Mutations in an antibody Fv against an EthD domain protein

The modelled binder covered a helical stretch, neighbouring strands and several loops of an EthD domain-containing protein from Alphaproteobacteria. Every structure and outcome here reflects a computed view of the interface, not a laboratory measurement.

Target: MFKAIILLKRRDDLPEAQFRDWWLSGHAPLVRQLPGLRKAVFNLLHEAPYDGVSELWFDSQADFEAAYATEAGKAVAADTLAHVSARIRMLAEEHVIVGA

Starting design: VH: EVKLHQSGAELVNPGASVKISCKAPGYNIELILIEWVKQRPGHGLEWIGEIAPLNGQTNYNEKFKDKATFTADTSSNTAYMQLSSLTSDDSAVYYCAKRNYDYWGQGTTVTVSS VL: DIELTQSPSSMYASLGERVTITCKASQDKGAVWNWFQQKPGKSPKTLIYHISKLIDGVPSRFSGSGSGQDYSLIISSLEFEDMGIYYCLQLRDYSVTFGGGTKLELK

Modelled complex:
């Protein structure tokens, strides 16, 4: 299982409440359309310099890249870039210490 | 408000390298991405690339990936662009900007002597 | 590669005239669409963020609109201080493209 971690900083002109409403109500529906997406978690950060962290699970890195090459993926990326001043995508190797 | 301050003008010889700085006094550059742009008279503006100072991640315009190298020093709150193997085509004004391009640096003129 | 074509490349206009500058993208792939002004010897000054949002301190006579591949900057009533070169830009995932510019001169 492949995992991408996406760190988000909202635009300076976007109030925190408007970022939250956009991310959870406006953006999350677009993310649900990504082909091959197995799981997605949006983490609102508290007392942190960044505003949010999304975690996206795919079967492979190739599947992640292919998803973002589709029209749905391009729409997700475009919507994100219109609302943030920083987006940092990090590839992660997940090691579960305690299972759910 | 982010203020971007760039290093001064450079007069350099062909084949040399130059390093341009972009400082954000009073703002933590780990919270932004720094964009680099080239402007030549008659050639418009060209995006060179960007750096995320937080982790050093870079994205280069393919045209410039063998010309420009981005670094950042978060302890001095400064991003850098090094231009290598200079030719007359590298004579230009170079800007840094904050991603979203709401704030631009004042520009750094590089003149490669003939 | 995406190209941004600005029209016109240059123009003369009178004080008080309504000015429209257009920007056409070769493909509909943009995430963010900005307009900025540059005066001779000065750094760029952003006017419009993402299609139509006016940057703080920019006079209300400036406006932006557009969708798809076609975007416009409008100056409702030209003032002397509005002379300069106007550019559009398009931010994409890992890329930025600039328009070729429109030089605006007083008639």
């Amino acid at each position: 299982m492949f995992k991408a971690i996406i760190l988000l900083k909202r635009r300076d002109d976007l109030p925190e409440a408007q970022f939250r409403d956009w991310w959870l109500s406006g953006h999350a529906p677009l993310v649900r359309q990504l082909p091959g997406l197995r799981k997605a978690v949006f983490n609102l950060l508290h007392e942190a310099p960044y505003d949010g962290v999304s975690e996206l699970w795919f079967d492979s890195q190739a599947d992640f890249e292919a998803a973002y090459a589709t029209e749905a993926g391009k729409a997700v990326a475009a919507d994100t870039l219109a609302h943030v001043s920083a987006r940092i995508r990090m590839l992660a190797e997940e090691h579960v210490i305690v299972g759910a | 408000e982010v203020k971007l301050h760039q290093s001064g003008a450079e007069l350099v010889n062909p084949g040399a390298s130059v390093k341009i700085s972009c400082k954000a006094p009073g703002y933590n550059i780990e919270l932004i991405l720094i964009e680099w742009v080239k402007q030549r008279p008659g050639h418009g503006l060209e995006w060179i690339g960007e750096i995320a100072p937080l982790n050093g991640q870079t994205n280069y315009n393919e045209k410039f990936k063998d010309k420009a190298t981005f670094t950042a020093d978060t302890s001095s709150n400064t991003a850098y662009m090094q231009l290598s193997s200079l030719t007359s085509d590298d004579s230009a004004v170079y800007y840094c900007a904050k991603r979203n391009y709401d704030y631009w640096g004042q520009g750094t003129t590089v003149t490669v002597s003939s | 590669d995406i190209e941004l074509t600005q029209s016109p490349s240059s123009m003369y206009a009178s004080l008080g005239e309504r000015v429209t500058i257009t920007c056409k993208a070769s493909q509909d792939k943009g995430a963010v669409w900005n307009w900025f002004q540059q005066k001779p010897g000065k750094s760029p000054k952003t006017l419009i963020y993402h299609i139509s949002k006016l940057i703080d301190g920019v006079p209300s006579r400036f406006s932006g609109s557009g969708s798809g591949q076609d975007y416009s900057l409008i100056i409702s009533s030209l003032e002397f201080e509005d002379m300069g070169i106007y550019y559009c830009l398009q931010l994409r995932d890992y890329s930025v493209t600039f328009g070729g510019g429109t030089k605006l001169e007083l008639k």

Numbering is sequential along each chain. Binder residues are marked VH or VL, and unmarked ones belong to the target.

Variant 1 had threonine in place of VH Glu30 (backbone hydrogen bond to Tyr50), tyrosine in place of VL Gly30 (grazing Ala78) and leucine in place of VL Val32 (against Leu81 and Ala82). The predicted outcome for target engagement was an improvement, making this the current lead. VH Thr30 and VL Leu32 kept the old contacts, while VL Tyr30 lay along Glu71, Lys74, Ala75 and Ala78 and hydrogen-bonded to Glu71. Covering the helix plausibly helped, though no mutation was tested alone.

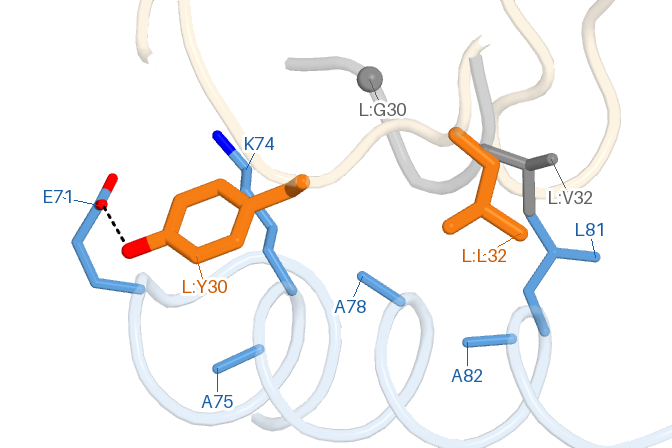
Tyrosine in place of VL Gly30 and leucine in place of VL Val32 (old gray, new orange), with target Glu71, Lys74 and Leu81 (blue). Here and below, any dashes link polar atoms that lie close in one sampled model; some don't hold up in repeat predictions, and the text doesn't count them.

Variant 2 had threonine in place of VH Arg99 (grazing Leu81 and Ser85), phenylalanine in place of VH Asn100 (hydrogen-bonded to the Val84 backbone) and histidine in place of VL Tyr94 (hydrogen-bonded to Arg87). These appeared to impair predicted binding severely. No reliable pose emerged, but a hydrophobic ring may have been a poor neighbour for polar backbone.

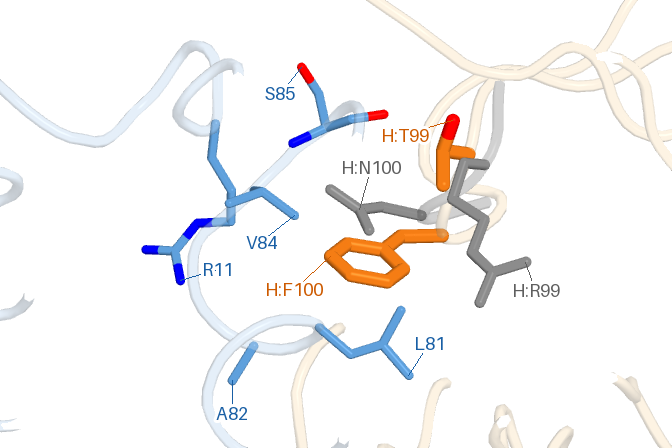
VH Thr99 and VH Phe100, with Leu81, Val84 and Ser85.

Variant 3 put phenylalanine in place of both VH Tyr27 and VL Tyr49 (hydrogen-bonded to Asp12 and Asp13, respectively), and histidine in place of VH Arg99 (grazing Leu81 and Ser85). It showed greatly reduced predicted binding. Its placement was uncertain, possibly because the hydroxyls facing the acidic loop were gone.

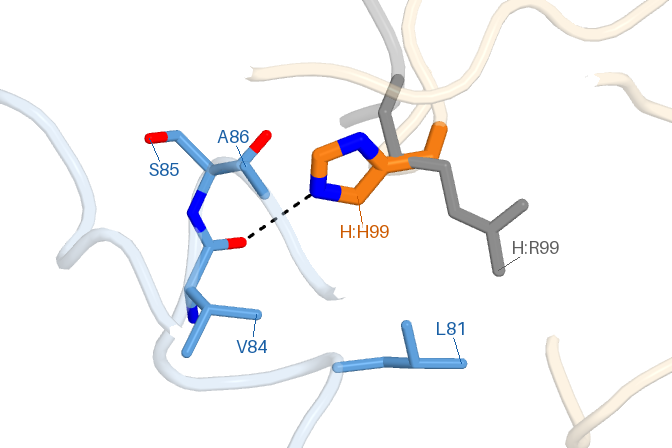
VH His99, with Leu81, Val84 and Ser85.

Variant 4 carried tyrosine in place of VH Leu54 (against Tyr50 and Ile88), methionine in place of VL Leu32 (against Leu81 and Ala82) and serine in place of VL Asp93 (salt-bridged to Arg87 and Arg89). The computed outcome was a large loss. Contacts could not be assigned, but removing the arginines' counter-charge was a likely contributor.

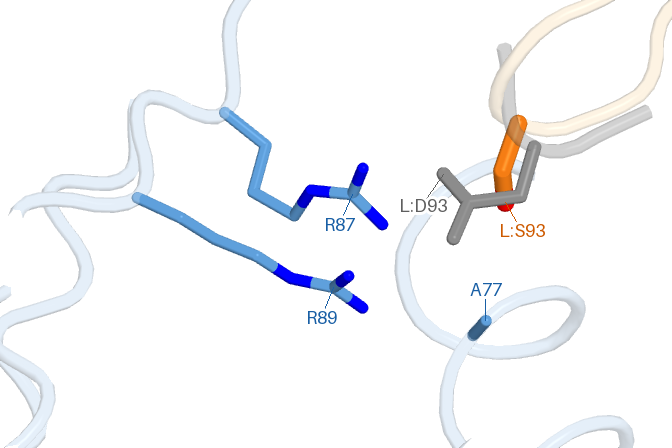
VL Ser93, with Ala77, Arg87 and Arg89.

Variant 5 had threonine in place of VH Arg99 (grazing Leu81 and Ser85), glutamate in place of VH Asp102 (near the like-charged Asp12) and methionine in place of VL Arg92 (grazing Leu81). These appeared to improve predicted binding, and the variant became the current lead. VH Thr99 hydrogen-bonded to the Ser85 backbone and VH Asn100 gained a bond to that of Leu81. VH Glu102 brushed Arg11, and VL Met92 brushed Leu81. Backbone bonding and eased repulsion may have outweighed the hydrogen bonds lost by VL Tyr30 and VL Tyr94.

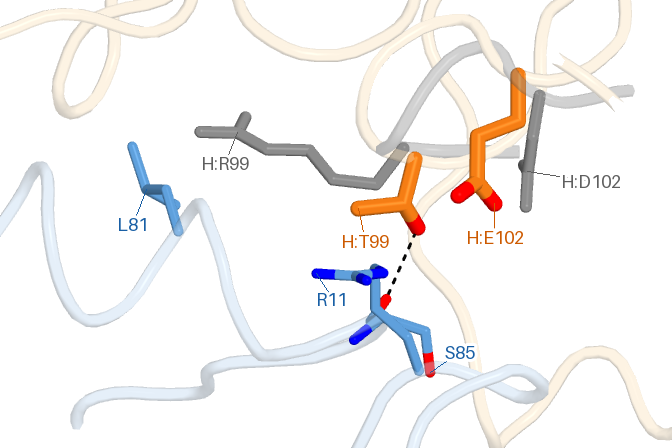
VH Thr99 and VH Glu102, with Arg11, Leu81 and Ser85.

Variant 6 put tyrosine in place of VH Asn55 (grazing Ile88 and Met90), and phenylalanine in place of both VL Tyr49 (against Arg11) and VL Tyr94 (grazing Arg87 and Arg89). It showed reduced modelled binding. VH Tyr55 rested on Met90, both phenylalanines kept the old contacts, and VH Asn100 lost its Val84 bond. These small shifts did not clearly explain the result.

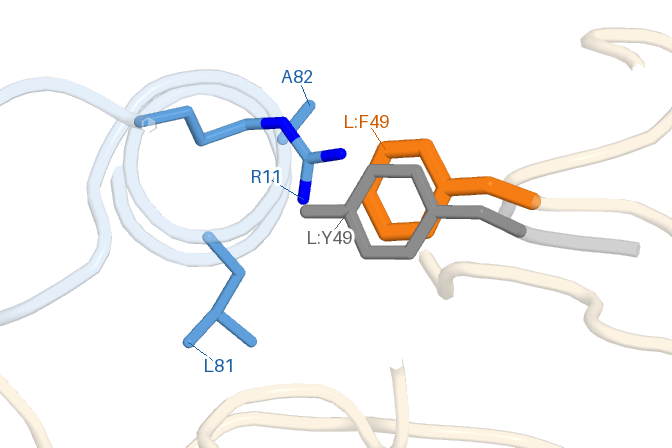
VL Phe49, with Arg11, Leu81 and Ala82.

Variant 7 had proline in place of VH Thr99 (hydrogen-bonded to Ser85), leucine in place of VL Asp28 (salt-bridged to Lys74) and arginine in place of VL Tyr49 (against Arg11). The predicted outcome was a heavy loss. VH Pro99 touched Ser85 without bonding, VL Leu28 made no lasting contact, and VL Arg49 paired with Asp13 but sat near Arg11. Lost polar contacts and repulsion probably both contributed.

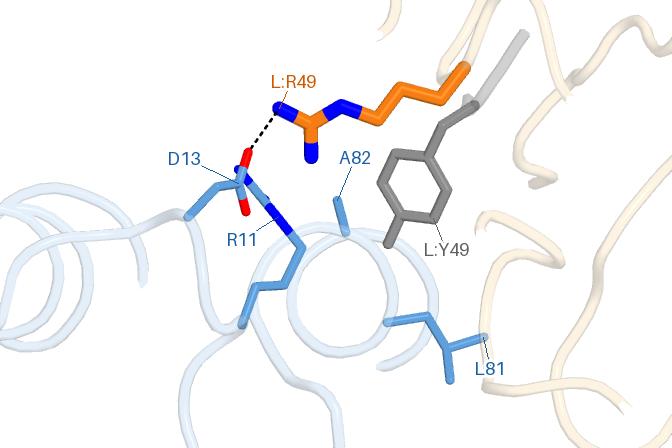
VL Arg49, with Arg11 and Asp13.

Variant 8 carried isoleucine in place of VH Leu33 (against Ala86), serine in place of VH Asn100 (bonded to the Leu81 and Val84 backbones) and histidine in place of VL Tyr30 (against Glu71, Lys74 and Ala75). These appeared to have little effect on predicted binding and were not kept. VH Ile33 and VL His30 preserved the packing, while VH Ser100 lost the backbone bonds. A hydrogen bond from VL His30 to Glu71 perhaps compensated.

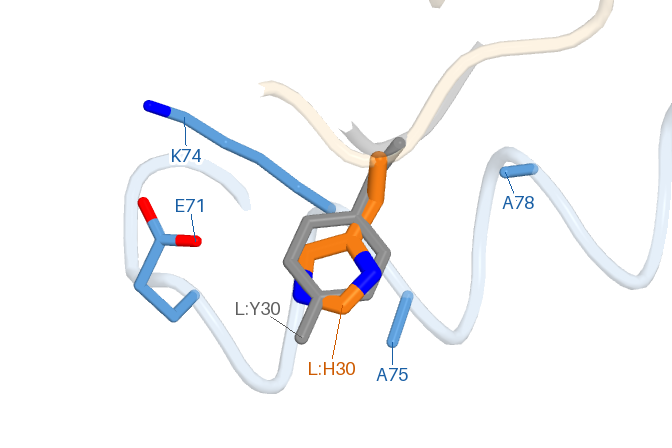
VL His30, with Glu71, Lys74 and Ala75.

Variant 9 had asparagine in place of VH Leu33 (against Ala86), valine in place of VH Asn55 (grazing Ile88 and Met90) and histidine in place of VH Asn100 (bonded to Leu81 and Val84). It showed essentially unchanged predicted binding, so the current lead stood. VH Asn33 bonded backbone to backbone with Ser85, and VH Val55 met Ile88. VH His100 kept the backbone bonds and added one to Arg11, suggesting that a polar ring could stand in for the amide.

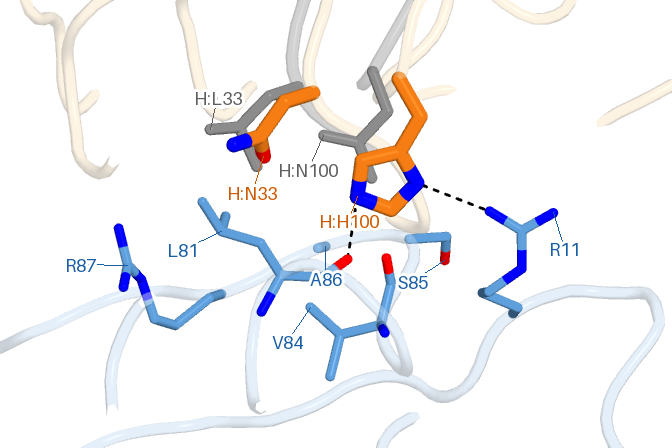
VH Asn33 and VH His100, with Arg11, Leu81, Val84 and Ser85.

Variant 10 put isoleucine in place of VH Asn100 (bonded to Leu81 and Val84), arginine in place of VL Tyr30 (against Glu71, Lys74 and Ala75) and aspartate in place of VL Lys53 (salt-bridged to Asp13, near Arg11). The computed outcome was a large loss. No dependable pose remained. A hydrophobe beside polar backbone, the missing ring or an acid facing Asp13 could each have hurt.

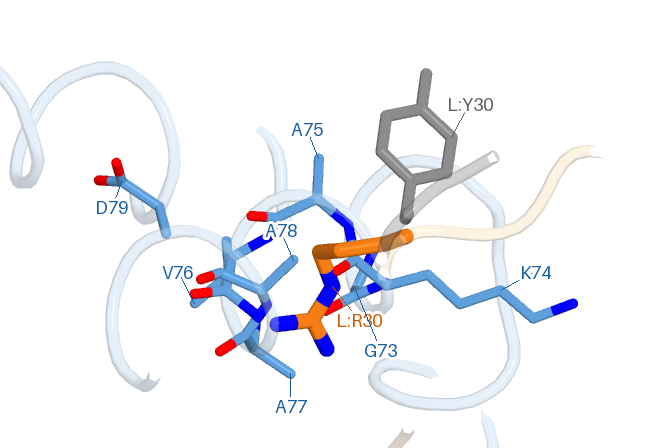
VL Arg30, with Lys74, Ala75 and Ala78.

Variant 11 had glutamine in place of VH Leu31 (against Lys9, Pro49 and Tyr50), tyrosine in place of VH Leu33 (against Ala86) and methionine in place of VL Asp28 (salt-bridged to Lys74). These appeared to impair modelled binding sharply. VH Gln31 and VH Tyr33 hydrogen-bonded to the Pro49 and Arg87 backbones, respectively, but the salt bridge vanished and VL Leu32 left Ala82. Those losses may have outweighed the gains.

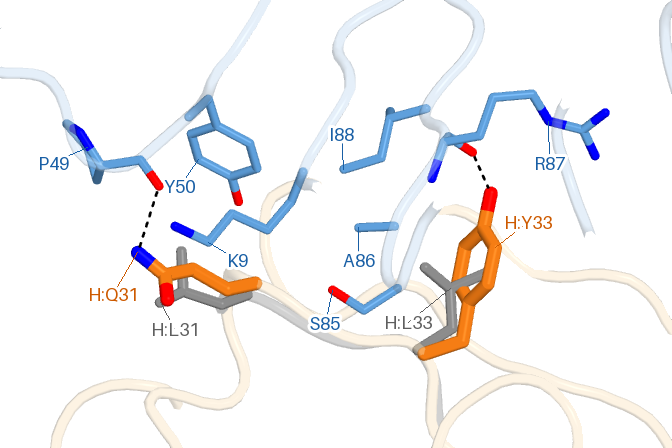
VH Gln31 and VH Tyr33, with Pro49, Tyr50, Ala86 and Arg87.

Variant 12 carried leucine in place of VH Tyr27 (hydrogen-bonded to Asp12), lysine in place of VH Leu31 (against Lys9, Pro49 and Tyr50) and glycine in place of VL Leu32 (against Leu81 and Ala82). It showed much weaker predicted binding and could not be placed reliably. The missing hydroxyl, a positive charge near Lys9 and lost packing were all plausible causes.

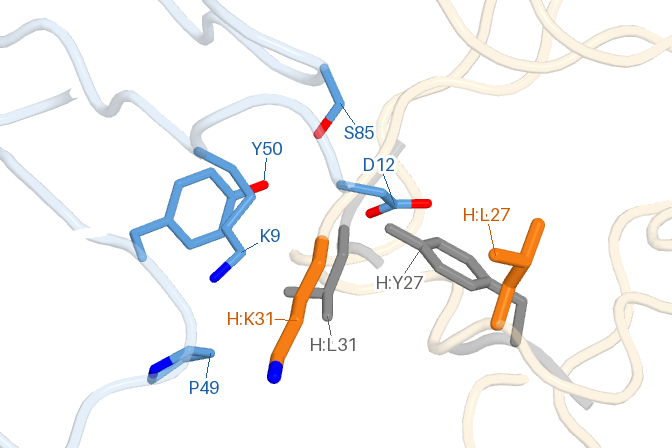
VH Leu27 and VH Lys31, with Lys9, Asp12 and Tyr50.

Variant 13 had isoleucine in place of VH Leu33 (against Ala86), valine in place of VH Asn55 (grazing Ile88 and Met90) and asparagine in place of VL Ser52 (without a stable contact). The predicted outcome was an improvement, and it became the current lead. VH Ile33 stayed on Ala86, VH Val55 brushed Ile88, VL Asn52 found no partner, and VH Asn100 lost its Val84 bond. The contacts did not explain the gain.

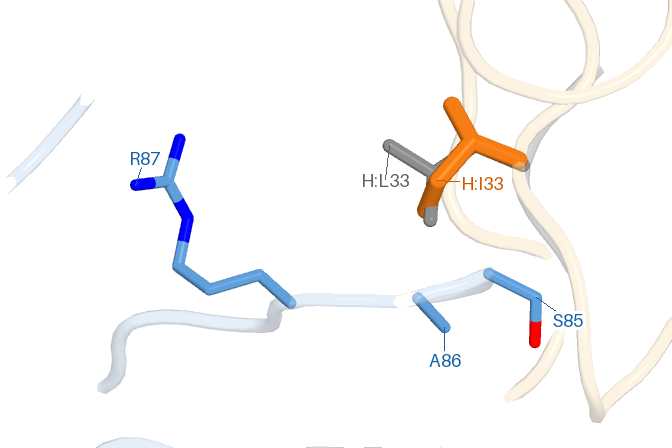
VH Ile33, with Ser85, Ala86 and Arg87.

Variant 14 put leucine in place of VH Ile32 (grazing Ser85 and Ala86), glutamine in place of VH Glu102 (by now salt-bridged to Arg11) and arginine in place of VL Tyr30 (against Glu71, Lys74 and Ala75). These appeared to impair predicted binding greatly. VH Leu32 kept its light contacts, but VH Gln102 disengaged. VL Arg30 paired with Glu71, while both it and VL Asp28 lost Lys74. Releasing Arg11 and Lys74 probably cost more than the new pair returned.

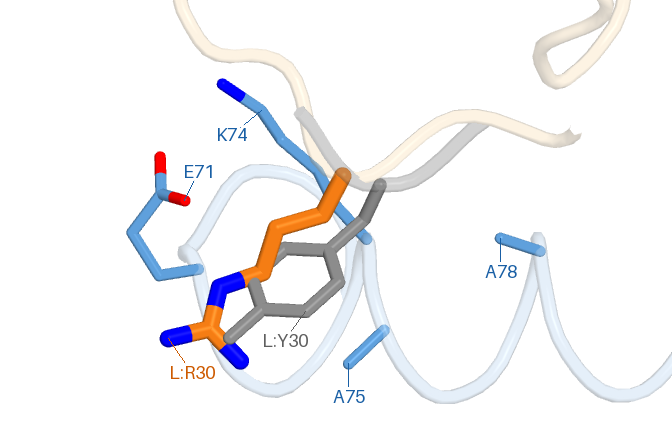
VL Arg30, with Glu71, Lys74 and Ala75.

Variant 15 had asparagine in place of VH Gln57 (hydrogen-bonded to the Arg89 backbone), leucine in place of VL Ala31 (grazing Ala78) and isoleucine in place of VL Leu91 (grazing Leu81). It showed greatly reduced computed binding, with no trustworthy pose. The shorter amide may have missed Arg89, or the leucine may have crowded the helix.

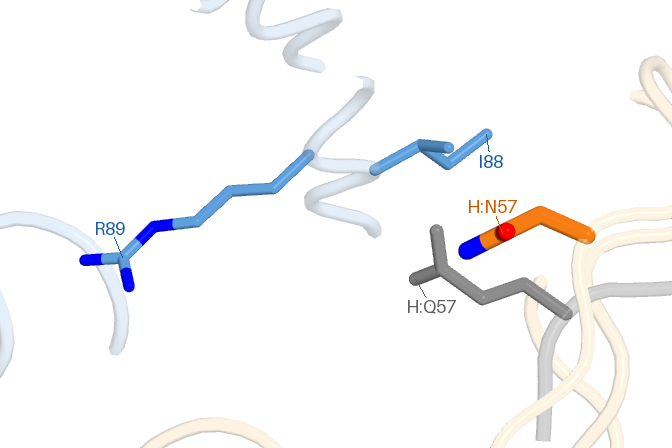
VH Asn57, with Ile88 and Arg89.

The best design was variant 13, which also carried the mutations of variants 1 and 5. Its interface was confidently modelled, and its predicted binding was far better than at the start.

Final design: VH: EVKLHQSGAELVNPGASVKISCKAPGYNITLIIIEWVKQRPGHGLEWIGEIAPLVGQTNYNEKFKDKATFTADTSSNTAYMQLSSLTSDDSAVYYCAKTNYEYWGQGTTVTVSS VL: DIELTQSPSSMYASLGERVTITCKASQDKYALWNWFQQKPGKSPKTLIYHINKLIDGVPSRFSGSGSGQDYSLIISSLEFEDMGIYYCLQLMDYSVTFGGGTKLELK

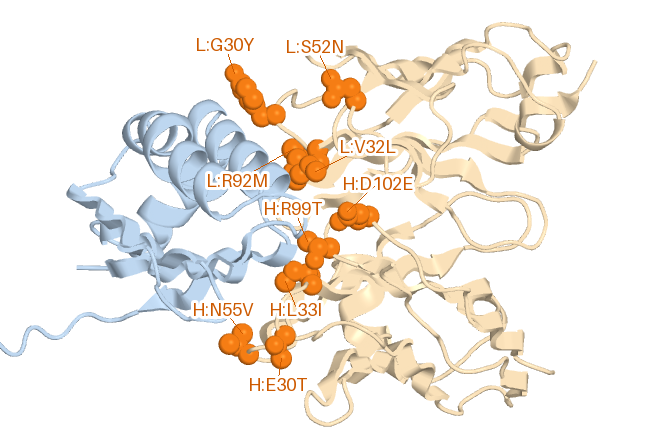
The final complex, with the target pale blue, the binder pale orange and side chains changed from the start as orange spheres.

Because mutations came in groups, the preferences at single positions remained inferences. Along the helix, the predictions favored a ring at VL 30 and an aliphatic side chain at VL 32. They favored aliphatic packing at VH 31, VH 33 and VH 54, over Pro49, Tyr50, Ala86 and Ile88. Exposed target backbone suited the polar VH Gln57, VH Thr99 and VH Asn100, with histidine or serine apparently tolerated at the last. Acids at VL 28, VL 93 and VH 102 matched Lys74, the Arg87 and Arg89 pair, and Arg11, respectively, while VH Tyr27 and VL Tyr49 suited the loop from Arg11 to Asp13. The predictions disfavored variants that removed those acids or tyrosines, put a hydrophobe at VH 100, or added positive charge at VH 31, VL 30 or VL 49.